Side-chain changes in a minibinder against a bacterial DUF4279 protein

The site on this bacterial DUF4279 domain-containing protein posed a mixed chemical problem. A 66-residue minibinder had to accommodate backbone hydrogen-bonding groups, aromatic and aliphatic side chains, and charges of both signs. All structures and binding effects here were predicted by a model, and experiments might show otherwise.

Target sequence: MNEGEVYFALFADEFDPDEVTKIVGIDPTTTRRKGNPIPRCTFWEYSTGKIEDEVVDVYEMSSSLIATLALHADKIIQAKERFGLQAVLAVVLTVTPDDSKSTPAIGFESEVIAFLHKVGATIDIDTYRGES

Starting binder: DVRVRLNIIEEDEYLIIVIYLGGRVYVLEVPKDVDFEEFMKELREQGLSEDDALEVVDKFNRLKKR

Initially, the binder's first strand paired with target T127 and R129, and its second helix ran from the target's P37–R40 loop across the neighbouring strands. Every change below was made in the binder, and each candidate was built on and compared with the incumbent, the best design so far.

E10M+D58E+N61Q lowered predicted affinity. Binder E10 had hydrogen-bonded to target Y128, helix residue D58 to the backbone of target R40, and N61 had only grazed target I38. The candidate could not be placed reliably, leaving the cause unresolved.

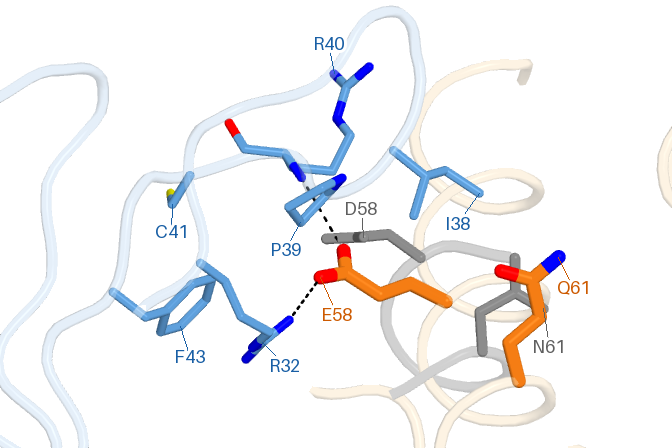
D58E and N61Q near target I38, P39 and R40, with old side chains gray, new ones orange and target residues blue. Dashes in these pictures mark polar contacts in a single prediction; a bond that most other predictions lack is treated as absent in the text.

L15F left predicted affinity about the same. On the second strand, phenylalanine lay against target Y128 as leucine had. Binder R5 gained a salt bridge to target D124 without evident benefit, and leucine was retained.

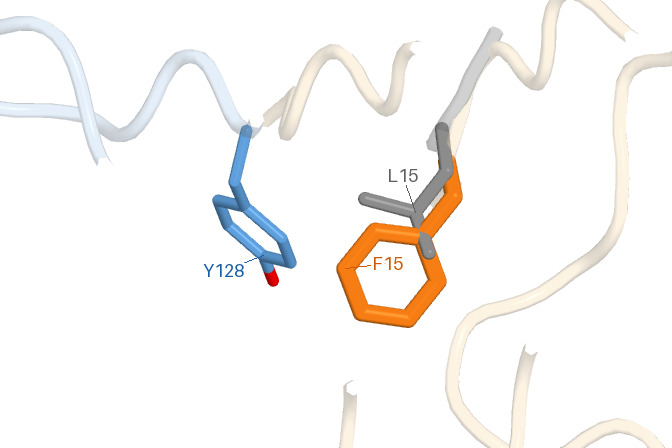
L15F beside target Y128.

With L54F+E55L+D58Q, predicted affinity was far lower. All three helix residues had touched target R40, E55 through a salt bridge. No dependable binding mode emerged. Removing two acids beside an arginine was a plausible cause, although the bulkier phenylalanine could also have contributed.

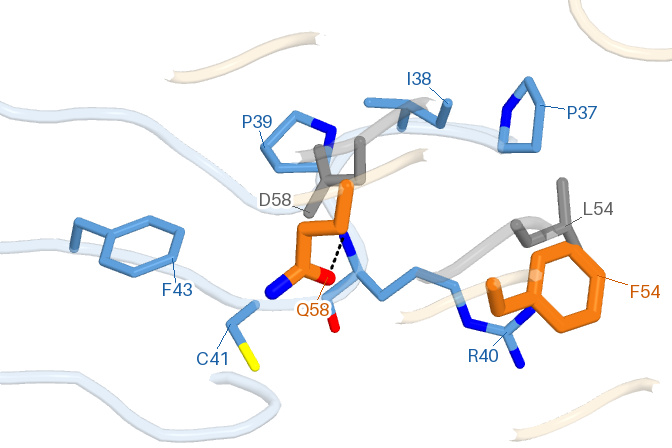
D58Q and L54F beside target P37, I38, P39 and R40.

D58Y+R62P+K64D also gave far lower predicted affinity. Binder D58 had fitted against the target loop, R62 had rested on target F43, and K64 had brushed target Y128. The new complex was too uncertain to interpret, though proline, lacking a backbone NH, may have disrupted the helix.

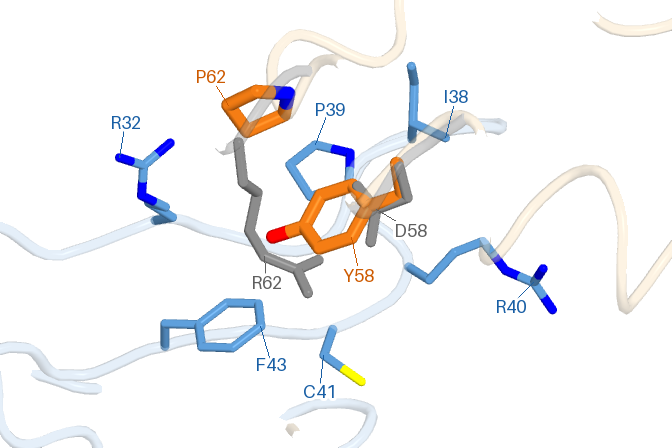
D58Y and R62P, overlaid on the earlier design's pose, near target I38, P39, R40 and F43.

R5T raised predicted affinity and became the incumbent. The first-strand arginine had made only glancing contact with target D124 and D126, whereas threonine hydrogen-bonded to D124. Binder L6 gained a backbone bond to target T127, while I9 eased away from target R129. Threonine favors β-strands and may have improved the pairing.

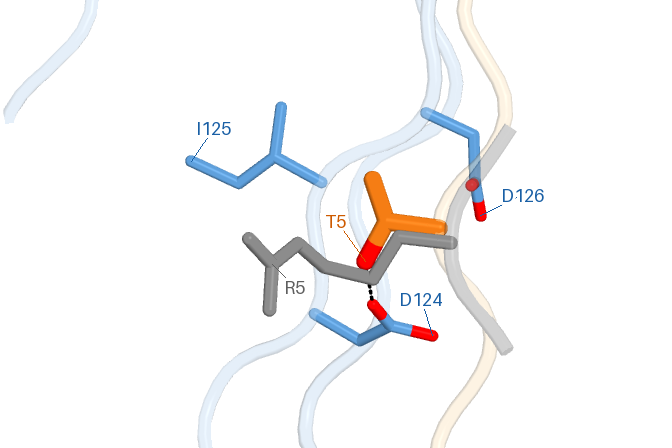
R5T beside target D124, I125 and D126.

Predicted affinity was lower for I9V+E10D+L63N. Valine, like isoleucine, scarcely reached target R129. Binder D10 kept its backbone pairing but lacked glutamate's hydrogen bond to target Y128, and T5 lost its bond to target D124. In the helix, N63 gained one to target D126. The two lost bonds may have outweighed that gain.

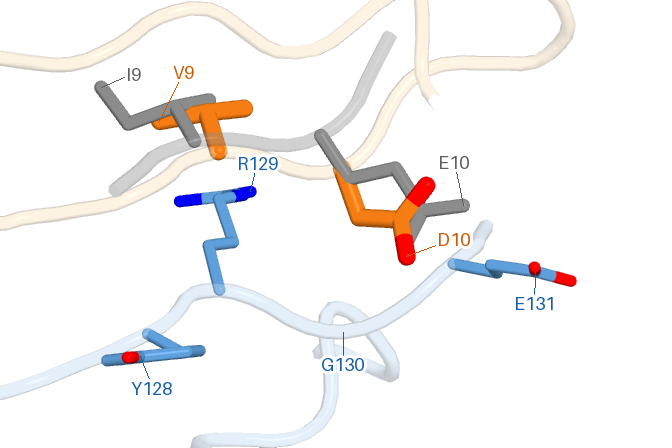
E10D and I9V beside target Y128, R129, G130 and E131.

L54I+D58E+R66Y reduced predicted affinity. Binder I54 and E58 preserved their predecessors' loop contacts, but the terminal tyrosine found no stable partner where arginine had formed salt bridges with target E5 and E45. Binder D51 also lost its salt bridge to target R40. Weaker charge pairing was a possible explanation, but no change was isolated.

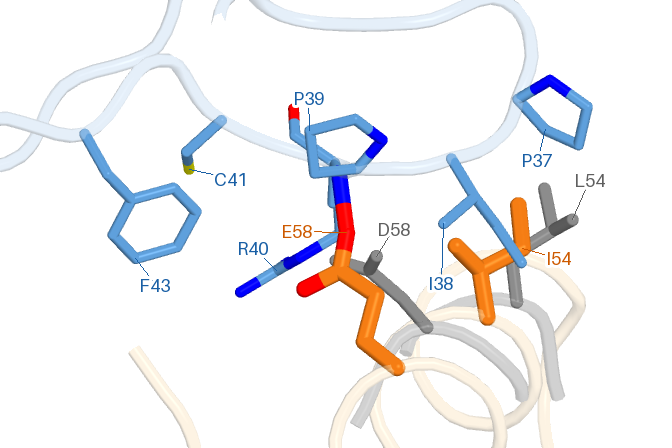
D58E and L54I beside target P37, I38, P39 and R40.

E10D alone gave higher predicted affinity and was carried forward. Aspartate now kept both the hydrogen bond to target Y128 and the backbone pairing with R129, while no longer lying near acidic target E131. The shorter side chain may have fitted better, and its earlier companions had apparently masked the benefit.

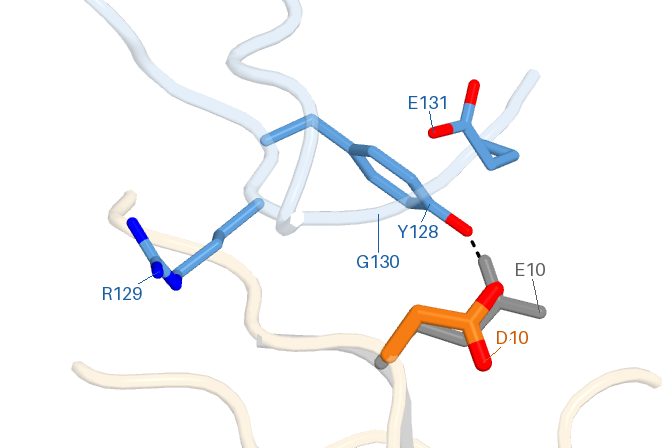
E10D beside target Y128, R129, G130 and E131.

I8V+E55D+K64F increased predicted affinity, and all three changes entered the incumbent. Binder V8 preserved the strand pairing, and D55 kept the salt bridge to target R40. Lysine 64 had lacked a persistent contact, but phenylalanine settled against target V92, D126, T127 and Y128. Covering that partly nonpolar patch was the likeliest source of the gain, which came even as binder R66 lost several contacts.

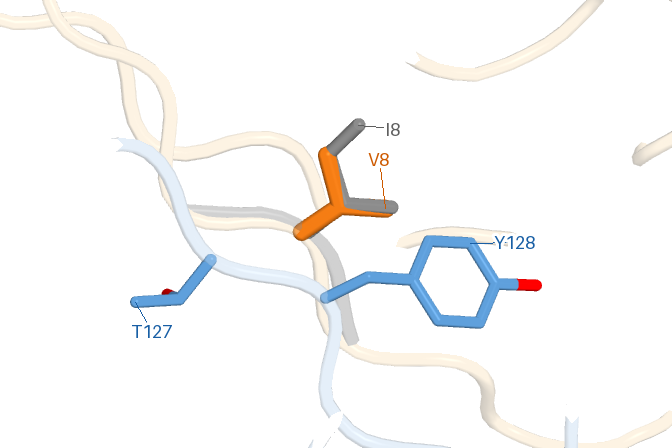
I8V beside target T127 and Y128.

F64E made predicted affinity far lower. Glutamate gave up the ring's packing and only skimmed target Y128, and renewed contacts at binder T5 and R66 did not compensate. This single change supported the importance of F64, probably reflecting both lost nonpolar burial and an acid placed near target D126.

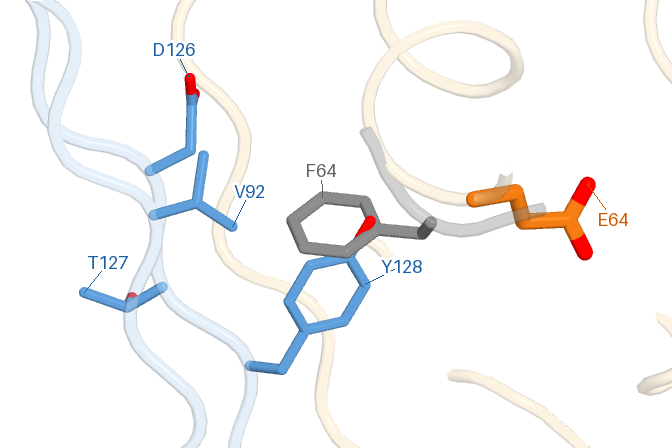
F64E near target V92, D126, T127 and Y128.

For N7H+D12G+L63N, predicted affinity was higher, making this the new incumbent. Binder H7 kept asparagine's hydrogen bond to target T127, and loop residue G12 grazed target E131, where aspartate had held no lasting contact. Binder N63 still packed against target Y7 and V92 but added hydrogen bonds to Y7 and D126, which leucine's side chain could not make. These may have helped, though L63N had also appeared in a candidate with lower predicted affinity. Binder D10 again lay near target E131, so that proximity was tolerable.

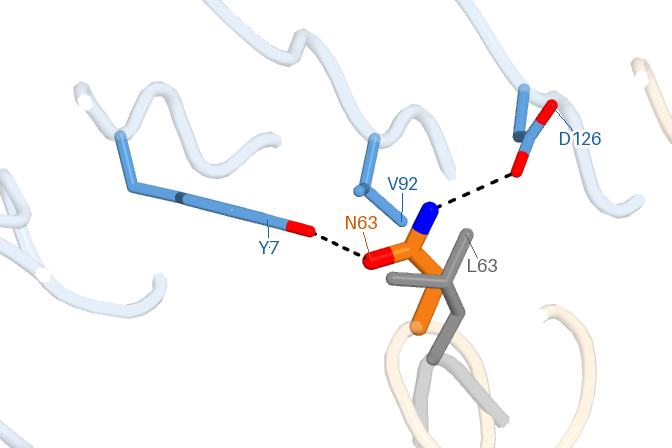
L63N beside target Y7, V92 and D126.

D1S left predicted affinity essentially unchanged and was not kept. Neither N-terminal residue engaged the target consistently, and losing the salt bridge between binder K32 and target E131 carried no apparent cost.

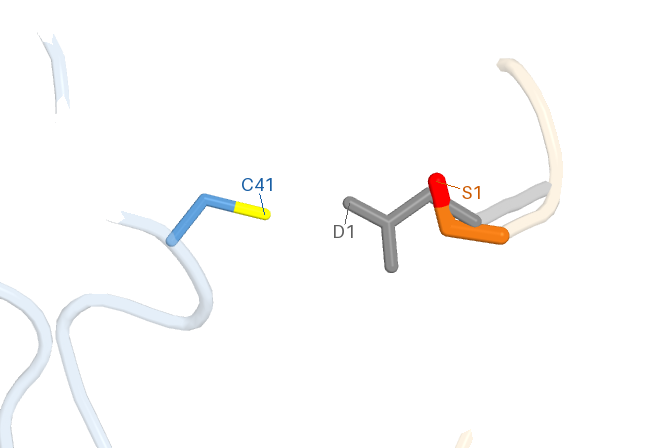
D1S with target C41.

Predicted affinity was also similar after I9V+Y20A+V25I, so the incumbent stood. Valine packed against target R129 as isoleucine had, while binder positions 20 and 25, on the second and third strands, stayed out of the interface.

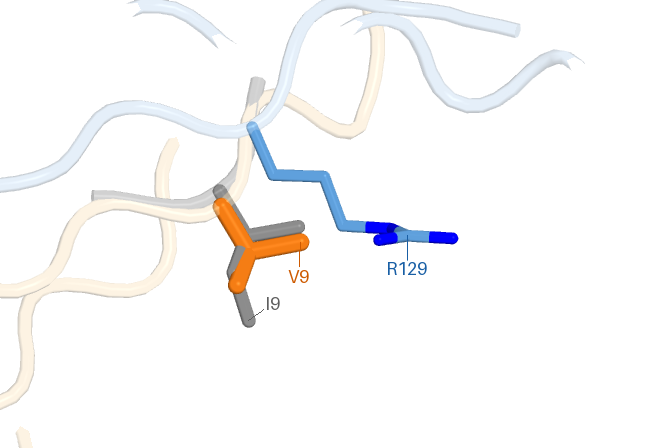
I9V beside target R129.

I16V made no appreciable difference to predicted affinity and was set aside. This second-strand position had no regular target partner with either side chain.

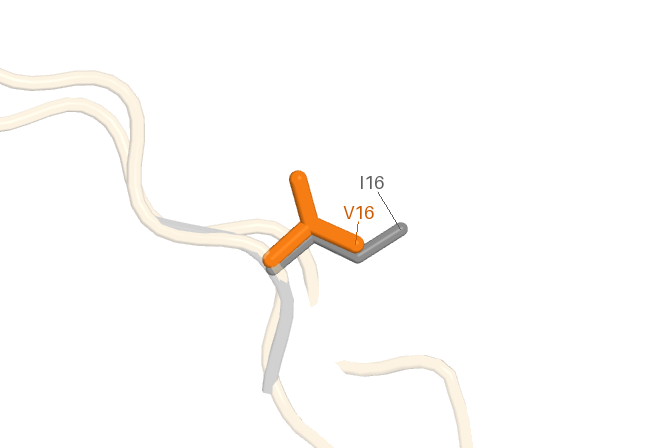
I16V, with no target residue close enough to be drawn.

D1N+L54D+R66N gave comparable predicted affinity and was not adopted. Binder N1 touched the target only lightly, D54 kept leucine's contacts with target I38 and R40 but not P37, and N66 lost the salt bridges to target E5 and E45. Binder D58 traded its contacts with target R40 for a salt bridge to target R32, and T5 regained its bond to target D124. Gains may have offset losses, but R66 was evidently not indispensable.

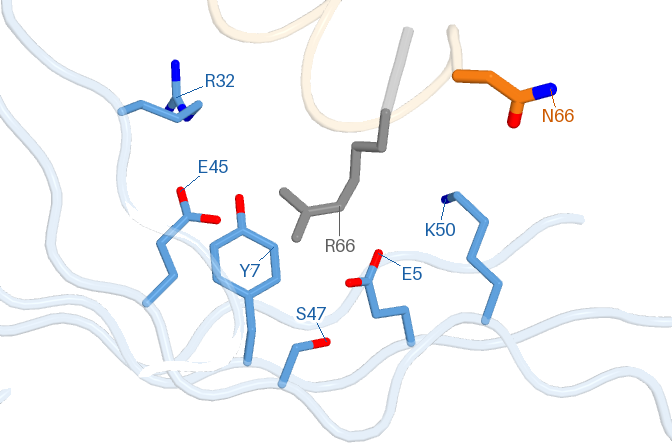
R66N near target E5, Y7, R32 and E45.

L6H sharply lowered predicted affinity. Leucine had contributed backbone hydrogen bonds to target D126 and T127, whereas histidine instead leaned on target Y128. Binder H7 and V8 lost their bonds to target T127, and D10 its bond to target Y128. The polar ring seemed to have dislodged much of the paired strand.

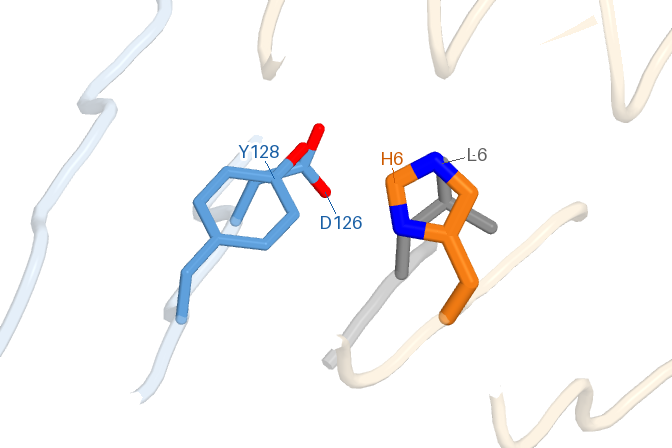
L6H near target D126 and Y128.

The best design overall carried R5T+N7H+I8V+E10D+D12G+E55D+L63N+K64F. Its predicted affinity was far higher than that of the starting binder, and its interface was modelled with confidence.

Final binder: DVRVTLHVIDEGEYLIIVIYLGGRVYVLEVPKDVDFEEFMKELREQGLSEDDALDVVDKFNRNFKR

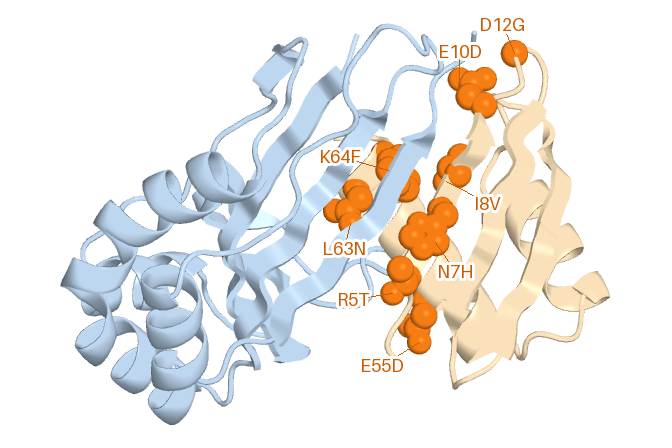
The whole final complex, with the target pale blue, the binder pale orange and side chains differing from the start as orange spheres.

The predictions favored a binder strand paired with target D126–R129, with threonine at position 5, leucine at 6, a β-branched residue at 8 and aspartate at 10, hydrogen-bonded to target Y128. On the helix, they favored phenylalanine at 64 over target V92 and Y128, beside an amide at 63 that could bond to target Y7 and D126. The best design also kept acids at binder positions 51, 55 and 58 around target R40, and lysine at 59 facing target D124 and D126. Binder positions 1, 9, 15, 16, 20 and 25 tolerated the changes tried, and R66 was replaceable in one combination. The clearest things to avoid were histidine at 6 and an acid at 64. Proline within the helix and removal of the acids facing target R40 also appeared unfavorable, although both were tested only alongside other changes.